Student: The target is a PglD N-terminal domain-containing protein from Pseudidiomarina.

Target sequence: MSLGRLLIVGAGGYGRTVVEAAAMCGWEFIAFVDDGFPAPCWSGHHDVIGDTSSITHVASDFDAAVCAVGNNQVRKEMIALVD

Starting antibody Fv: VH: QVQLPESGPRLVKPSETLSLTCSVSGEPITGNTPFWTWIRQHPGKGLEWIGNIYPTGRAFYSPSLKTRLTISIDTSKNQFYLRLNSATAADTAVYYCARPKRPNLRDEENDNDDAVWGQGTTVTVSS VL: DIVMTQSPLSLPVTPGEPASISCRSSQSLLDDDGDNQLDWYLQKPGQSPQLLIYLASNRASGVPDRFSGSGSGTYFTLKISRVEAEDVGVYYCMQALEYPVTFGQGTKVEIK

Modelled complex:
């Protein structure tokens, strides 16, 4: 059994910590949105597929989402957007 | 093992559209791979990046080709495509599809995560 | 666009001797996480390119220890400690920091 596809908001250091924990849990696919997009990251440590404005367009392709942004006010706004 | 066979016409007349298909086998196109890539190599020359496409359908193109270029994806067929309009002899090349090295989501190295290239298909644009 | 410049463009070698290839970028390839978005590929005669080194210094799976990558920012080096006959081909550096993705011109390594 697999957990499916996880979207992480924020590809910074906190997001990378979330990826490590999520990978141990057996997610099949993990991707990010981050406002550093677009970058190709051919052999990178990021799977950044869009910026935060694209969350509503990509969210339907994922089974769960996690906000990994450290600013409390920004985090509240991102959590509301993911719901 | 992941394989990326390229297919399409090997001879294209000038002014016509060059169309290629990359068929992804051995993994889902929407799996752990963030995007899929087209690259070409002109006779006796180096590598030229053409474009990337995400499973969402968003594509990024080489600026030199952008006005003539469309890359598309069909996740239900596990394929992605290259269309280059108004072909000229300068478009004669070997065309590769490729998958980047996948991110290491765990502490283990995995041979399946390395970058993969197709075998390449030669397209000649000539009368 | 980030311009990638390789040197030398042609490198005749004697088996058993070392070889070194350099790659310069027109701007730093260092990303926000401290990784250099620079990969090395080898295209052996008649074959598709294959990954040798990723993120400047990490060997891909199955790549022999005689290959090593180093460098940071704008200057990168691929070294082969002892060239073998199977190492002939064209070596490319590639940046993946930003679009458009760009390659160096290639370095043709061949036996003298």
């Amino acid at each position: 059994m697999s957990l499916g596809r996880l979207l992480i908001v924020g590809a910074g250091g906190y997001g990378r910590t979330v990826v490590e924990a999520a990978a141990m849990c057996g997610w099949e696919f993990i991707a990010f949105v981050d406002d550093g997009f677009p970058a190709p990251c051919w052999s990178g440590h990021h799977d950044v597929i869009g910026d935060t404005s694209s969350i509503t367009h990509v969210a339907s392709d994922f089974d769960a989402a996690v906000c990994a942004v450290g600013n409390n006010q920004v985090r509240k706004e991102m959590i509301a957007l993911v719901d | 093992q992941v394989q990326l066979p390229e297919s399409g016409p090997r001879l294209v007349k000038p002014s016509e559209t060059l169309s290629l298909t990359c068929s992804v086998s051995g993994e889902p196109i929407t799996g752990n791979t963030p995007f899929w890539t087209w690259i070409r190599q002109h006779p006796g020359k180096g590598l030229e990046w053409i474009g990337n496409i995400y499973p969402t359908g968003r594509a990024f193109y080489s600026p030199s080709l952008k006005t003539r270029l469309t890359i598309s994806i069909d996740t239900s067929k596990n394929q992605f495509y290259l269309r280059l309009n108004s072909a000229t002899a300068a478009d004669t090349a070997v065309y590769y599809c490729a998958r980047p090295k996948r991110p290491n989501l765990r502490d283990e190295e995995n041979d399946n995560d390395d970058a993969v290239w197709g075998q390449g298909t030669t397209v000649t644009v000539s009368s | 666009d980030i311009v990638m410049t390789q040197s030398p463009l042609s490198l005749p070698v004697t088996p058993g001797e070392p070889a070194s290839i350099s790659c310069r970028s027109s701007q730093s390839l260092l990303d926000d996480d401290g990784d250099n978005q620079l990969d090395w590929y080898l295209q052996k005669p008649g074959q598709s390119p294959q990954l040798l080194i990723y993120l400047a210094s990490n060997r891909a799976s199955g790549v022999p220890d005689r290959f090593s990558g180093s460098g940071s920012g704008t200057y990168f080096t691929l070294k082969i400690s002892r060239v073998e006959a199977e190492d002939v081909g064209v070596y490319y550096c590639m940046q993946a920091l930003e679009y458009p993705v760009t390659f160096g011109q290639g370095t043709k390594v061949e036996i003298k």

Tutor: The structures and all effects on binding are a model's predictions, presumably reasonable but not measured.

Student: Numbering the heavy (HC) and light (LC) chains sequentially, what does HC Phe60→Gln do?

Tutor: It scores below the starting sequence. This CDR-H2 ring rests against target Phe37 and Pro38, and with glutamine the complex cannot be placed reliably. A polar amide is probably a poor substitute on that hydrophobic patch.

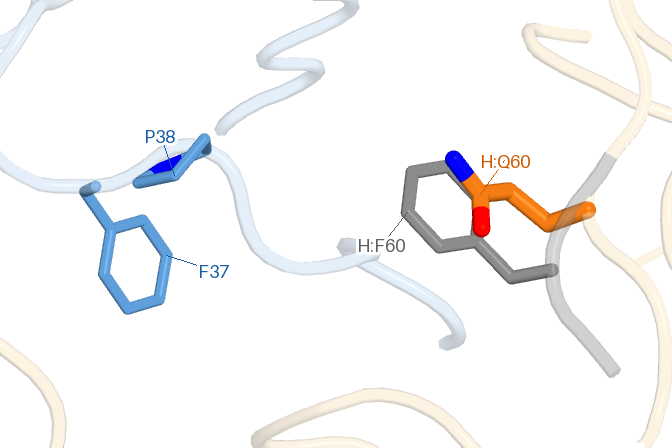
HC Phe60→Gln beside target Phe37 and Pro38, with the old side chain gray, the new one orange and the target blue. The close-ups each come from a single predicted structure, whose polar contacts are dashed; the discussion ignores those that don't recur across predictions.

Student: What about HC Phe35→Leu/Thr37→Leu/Asn52→Ile?

Tutor: Predicted affinity falls. In CDR-H1, Phe35 lies against target Pro40 and Trp42, and Thr37 also meets that tryptophan, while HC Asn52 only grazes both target residues. No dependable pose emerges. The fit around Trp42 may need more than hydrophobicity, though no single change can be blamed.

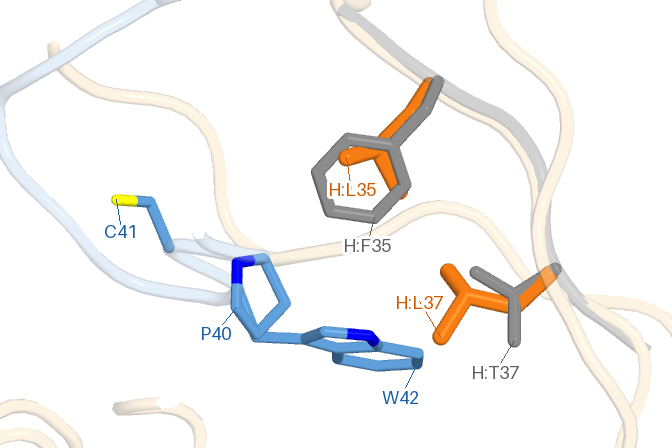
HC Phe35→Leu/Thr37→Leu, overlaid on the parent pose near target Pro40 and Trp42.

Student: And HC Thr56→Ile with LC Asp31→Tyr/Tyr99→Phe?

Tutor: The modelled interface deteriorates. HC Thr56 and LC Asp31 only skim target Val58 and His45, respectively, whereas LC Tyr99 covers the target loop from Pro38 to Pro40. Phenylalanine keeps the ring without its hydroxyl, but the pose is too uncertain to show which change hurts.

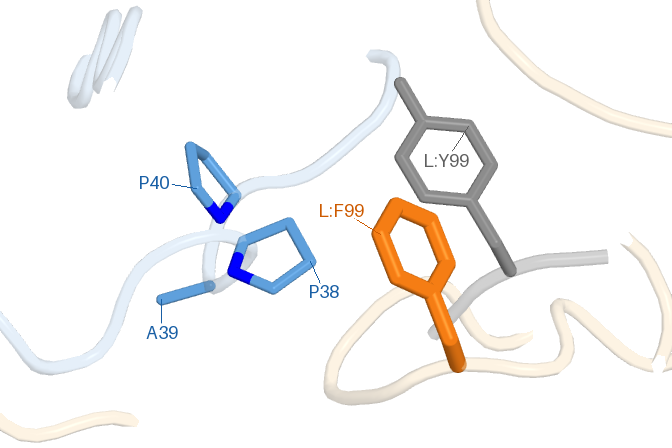
LC Tyr99→Phe beside target Pro38, Ala39 and Pro40.

Student: How does HC Thr33→Val/Pro55→Ile/Pro103→Ala/Leu105→Tyr fare?

Tutor: Predicted affinity rises sharply, and this becomes the parent sequence. In CDR-H3, Leu105 lay against target Ile30; tyrosine instead reaches target Val19, Phe32 and His45, and hydrogen-bonds to the backbone of His45 and Asp47. HC Ile55 meets target Phe29, where proline had no steady contact. HC Val33 still brushes Phe29, and HC Ala103 keeps the contact with target His45.

Elsewhere, HC Thr56 gains target Ile49, while HC Asn32 and Ile39 loosen from target Phe29 and Trp42. The tyrosine and isoleucine plausibly help by covering hydrophobic surface, but neither is tested alone.

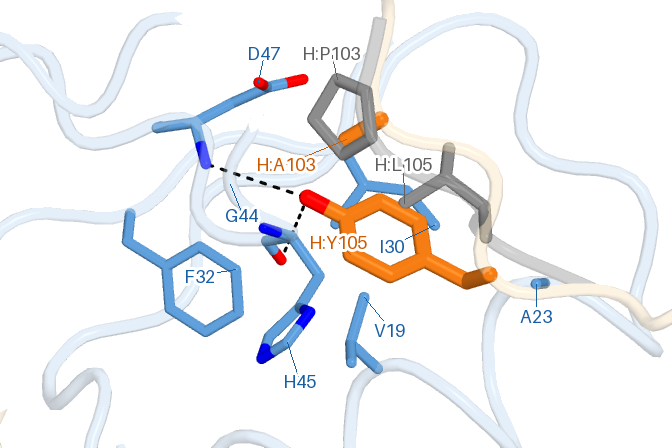
HC Pro103→Ala/Leu105→Tyr among target Val19, Ile30, Phe32, His45 and Asp47.

Student: What happens with HC Thr30→Asn?

Tutor: It scores above the parent sequence and is carried forward. Both versions of this CDR-H1 residue make a backbone hydrogen bond to target Arg5, so the contacts leave the gain unexplained.

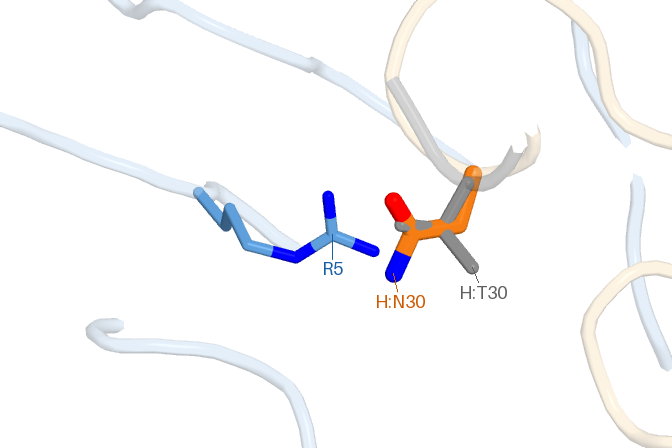
HC Thr30→Asn beside target Arg5.

Student: And HC Tyr54→Asp/Phe60→Tyr/Arg106→Thr?

Tutor: Predicted affinity falls steeply, and no reliable pose remains. HC Tyr54 sits against target Phe37 and Ile49 and hydrogen-bonds to the backbone of Ala39. A short, charged aspartate seems ill suited to that job. However, HC Phe60 also gains a hydroxyl beside target Phe37 and Pro38, and HC Arg106, which grazed target Ala23, is gone, so the cause is not isolated.

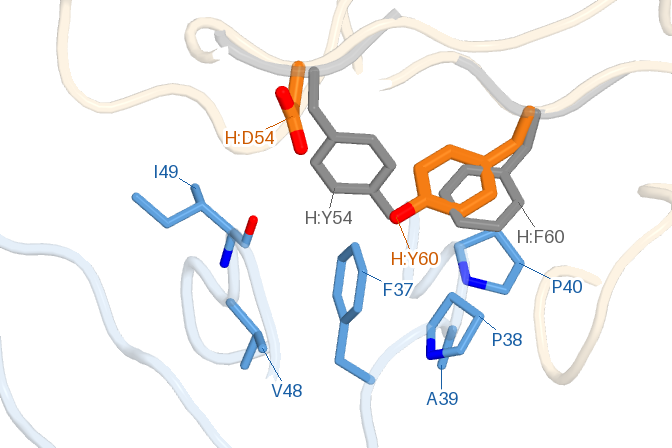
HC Tyr54→Asp/Phe60→Tyr, overlaid on the parent pose near target Phe37, Pro38, Ala39 and Ile49.

Student: What about HC Gly31→Ala/Pro100→Asp with LC Gln37→Glu/Tyr54→Ile?

Tutor: This scores far below the parent sequence. HC Pro100 leans on target Trp42 and LC Tyr54 on target Ser43. LC Gln37 lightly touches the same loop, and HC Gly31 brushes target Arg5, Glu28 and Phe29. Burying acidic groups near the tryptophan could be costly, but without a trustworthy pose that remains an inference.

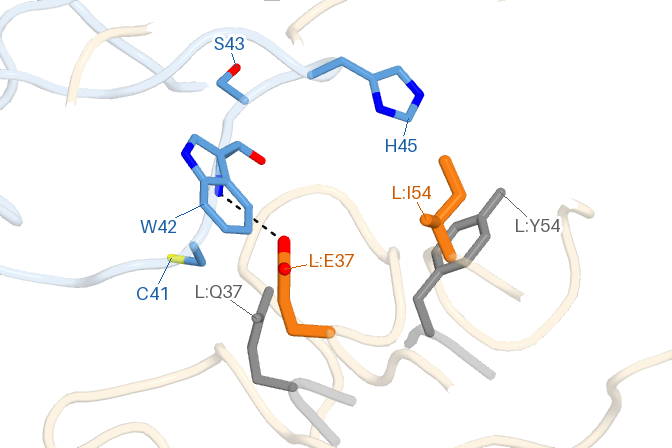
LC Gln37→Glu/Tyr54→Ile near target Cys41, Trp42 and Ser43.

Student: How about HC Asn30→Gly/Phe60→Met with LC Tyr54→Arg?

Tutor: The modelled interface deteriorates. HC Gly30 keeps the backbone bond to target Arg5, LC Arg54 still meets target Ser43, and LC Asp33 gains contact with target His45. HC Met60, though, holds target Pro38 while losing Phe37. That fits a preference for phenylalanine here, although the other changes may contribute.

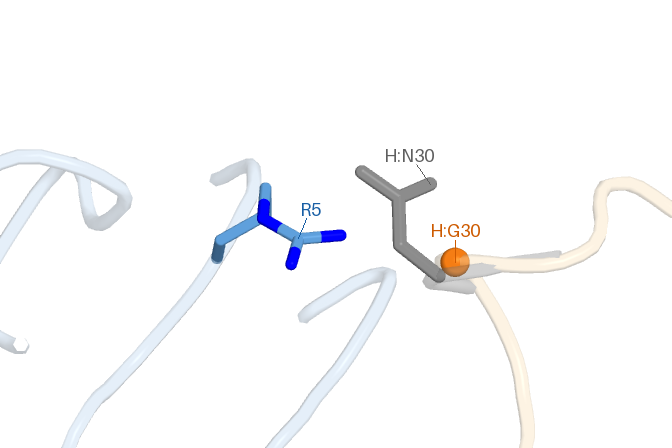
HC Asn30→Gly beside target Arg5.

Student: What does HC Asn32→Ser/Pro34→Ala with LC Ala96→Ser do?

Tutor: Predicted affinity rises, making this the parent sequence. HC Ala34 keeps proline's contact with target Asp47 and adds a backbone hydrogen bond, perhaps because alanine has the amide hydrogen that proline lacks. In CDR-L3, Ser96 retains contact with target Pro40 and Trp42 and the backbone bond to Cys41. It also nestles against Cys41 and hydrogen-bonds to the Trp42 backbone. HC Ser32 stays peripheral, near target Phe29 and Asp47. Either new bond could contribute.

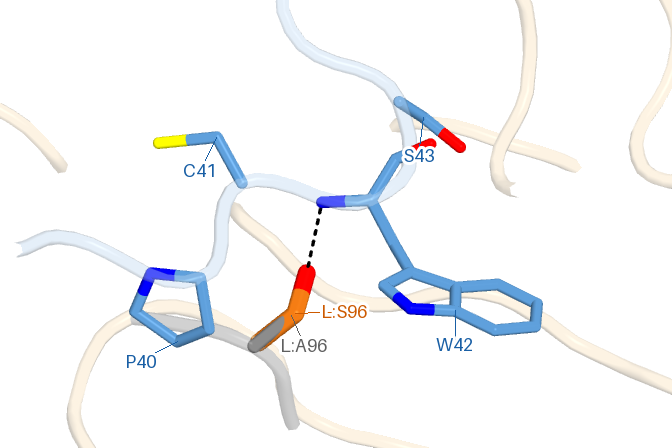
LC Ala96→Ser beside target Pro40, Cys41 and Trp42.

Student: And HC Ala34→Glu?

Tutor: It scores below the parent sequence. Glutamate still touches target Asp47, but the backbone bond disappears and the negative charges sit close together, so repulsion is a likely cause.

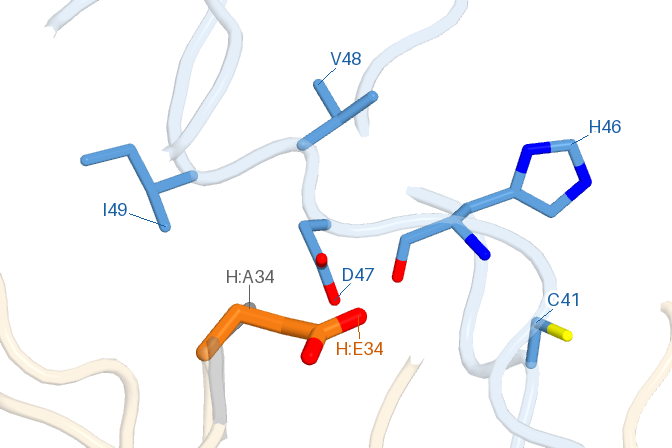
HC Ala34→Glu near target His46 and Asp47.

Student: What about LC Leu97→Trp?

Tutor: Predicted affinity is essentially unchanged, so leucine stays. Either residue only skims target Ala39 and Pro40, and the larger ring apparently finds nothing more to cover.

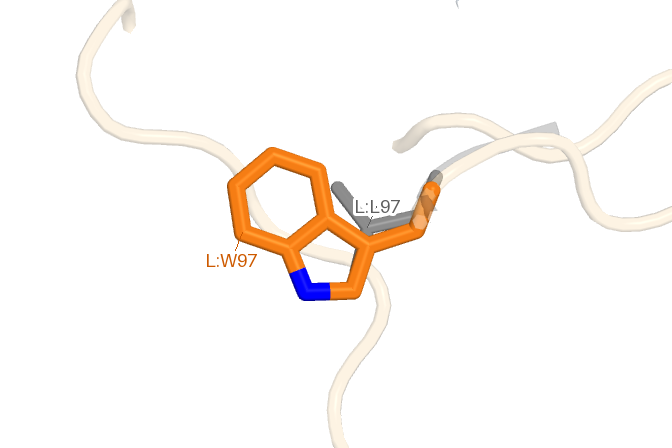
LC Leu97→Trp, with no target residue close enough to be drawn.

Student: And HC Arg102→Lys/Ala115→Pro with LC Gln37→Leu?

Tutor: The variant scores about level with the parent sequence and is not kept. HC Pro115 and LC Leu37 preserve contacts with target Trp42 and Cys41, respectively. HC Lys102 grazes target Gly44, where arginine had no steady partner. Neighbors gain contacts with target Gly44 and His45, while LC Tyr54 loses target Ser43, for no evident net benefit.

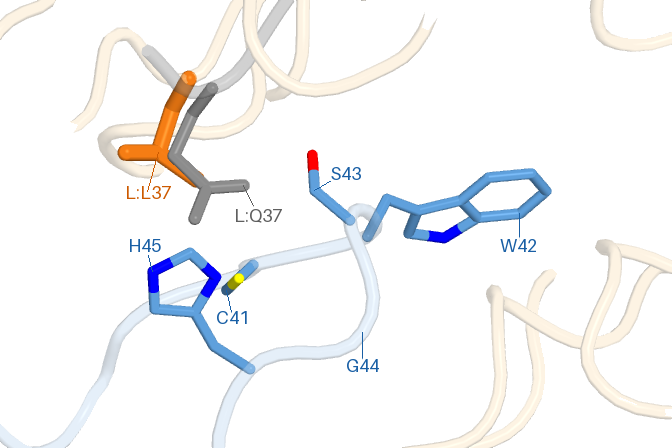
LC Gln37→Leu beside the target loop from Cys41 to His45.

Student: How does HC Asn30→Phe/Thr37→Ser/Arg106→Ile with LC Val101→Phe fare?

Tutor: The modelled interface deteriorates badly. HC Phe30 keeps its backbone bond and spreads over target Arg5, Asp61 and Phe62, while HC Ile106 settles on target Ala23. But HC Ser37 loses threonine's hydrogen bond and packing with target Trp42, and LC Phe101 loses valine's hold on target Pro40. HC Phe35 and Ile39 also slip from Pro40 and Trp42, and HC Ala34 loses its bond to target Asp47. Gains at the rim apparently cannot repay losses at the center.

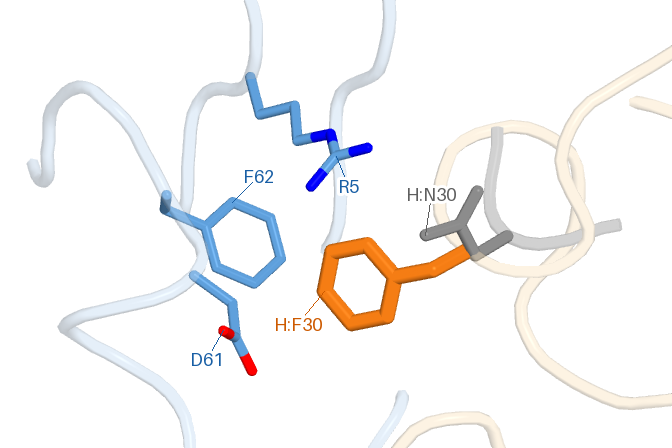
HC Asn30→Phe beside target Arg5, Asp61 and Phe62.

Student: What about HC Ala34→Pro/Ala103→Gly/Tyr105→Leu with LC Ser96→Ala?

Tutor: Predicted affinity falls. HC Pro34 and LC Ala96 give up the bonds to target Asp47 and Trp42. HC Leu105 shifts to target Ala23, Phe29 and Ile30, abandoning Val19 and His45. New hydrogen bonds, from HC Gly103 and Asn104 to target Asp47 and from LC Asp33 to target His46, seem not to compensate. This supports the earlier substitutions only as a group.

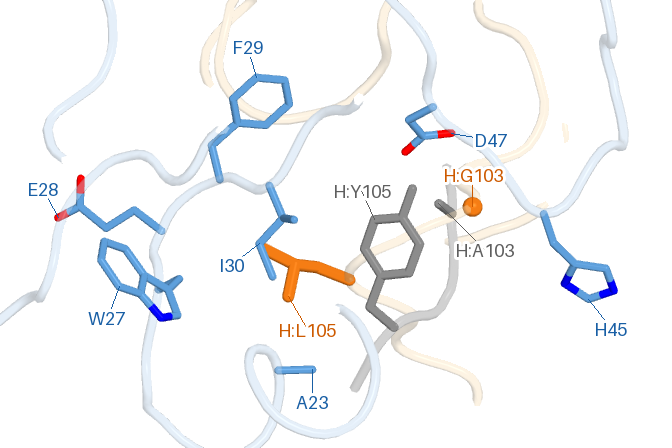
HC Ala103→Gly/Tyr105→Leu among target Ala23, Phe29, Ile30, His45 and Asp47.

Student: And LC Leu55→Gln?

Tutor: The modelled interface holds steady, so leucine remains. In CDR-L2, glutamine keeps the contact with target Ser43 and adds a hydrogen bond to its backbone. That bond may merely replace one with water.

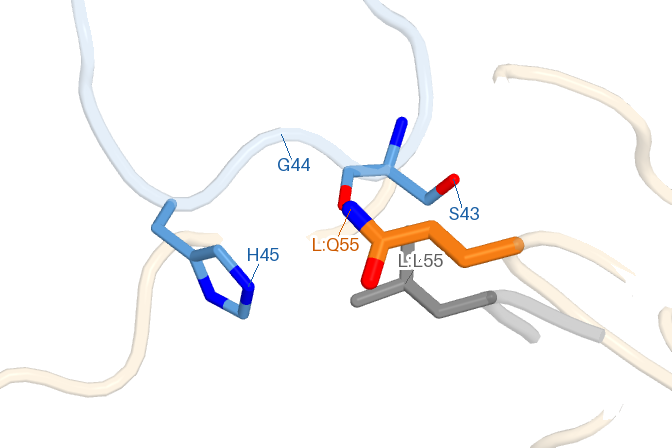
LC Leu55→Gln near target Ser43, Gly44 and His45.

Student: Which design comes out best overall?

Tutor: The one carrying HC Thr30→Asn/Asn32→Ser/Thr33→Val/Pro34→Ala/Pro55→Ile/Pro103→Ala/Leu105→Tyr and LC Ala96→Ser. Its predicted affinity is far above that of the start, and its interface is confidently modelled.

Final sequence: VH: QVQLPESGPRLVKPSETLSLTCSVSGEPINGSVAFWTWIRQHPGKGLEWIGNIYITGRAFYSPSLKTRLTISIDTSKNQFYLRLNSATAADTAVYYCARPKRANYRDEENDNDDAVWGQGTTVTVSS VL: DIVMTQSPLSLPVTPGEPASISCRSSQSLLDDDGDNQLDWYLQKPGQSPQLLIYLASNRASGVPDRFSGSGSGTYFTLKISRVEAEDVGVYYCMQSLEYPVTFGQGTKVEIK

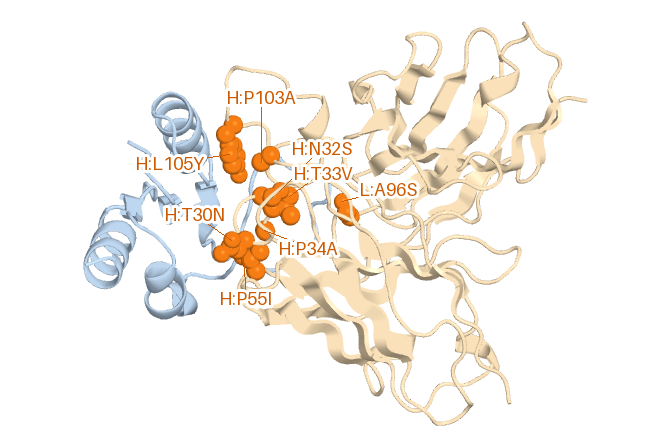
The whole final complex, with the target pale blue, the binder pale orange and side chains that differ from the start as orange spheres.

Student: So what does this target want from a binder?

Tutor: The predictions favor a snug enclosure for target Pro40 and Trp42, built from HC Phe35, Thr37 and Pro100 and LC Tyr99 and Val101. A small hydroxyl at LC position 96 and the backbone of HC Lys101 hydrogen-bond to that loop.

They also favor aromatic HC Tyr54 and Phe60 against target Phe37, hydrophobic HC Ile55 against target Phe29 and Ile49, and HC Tyr105 reaching target Val19 and His45. Asparagine is preferred at HC position 30, and small, neutral alanine at HC position 34. LC Asp33 supplies a salt bridge to target Arg16. Much of this rests on grouped changes or on contacts alone.

The predictions argue against negative charge beside target Asp47, polar replacements for the CDR-H2 rings, and trading the fit around target Trp42 for contacts at the rim.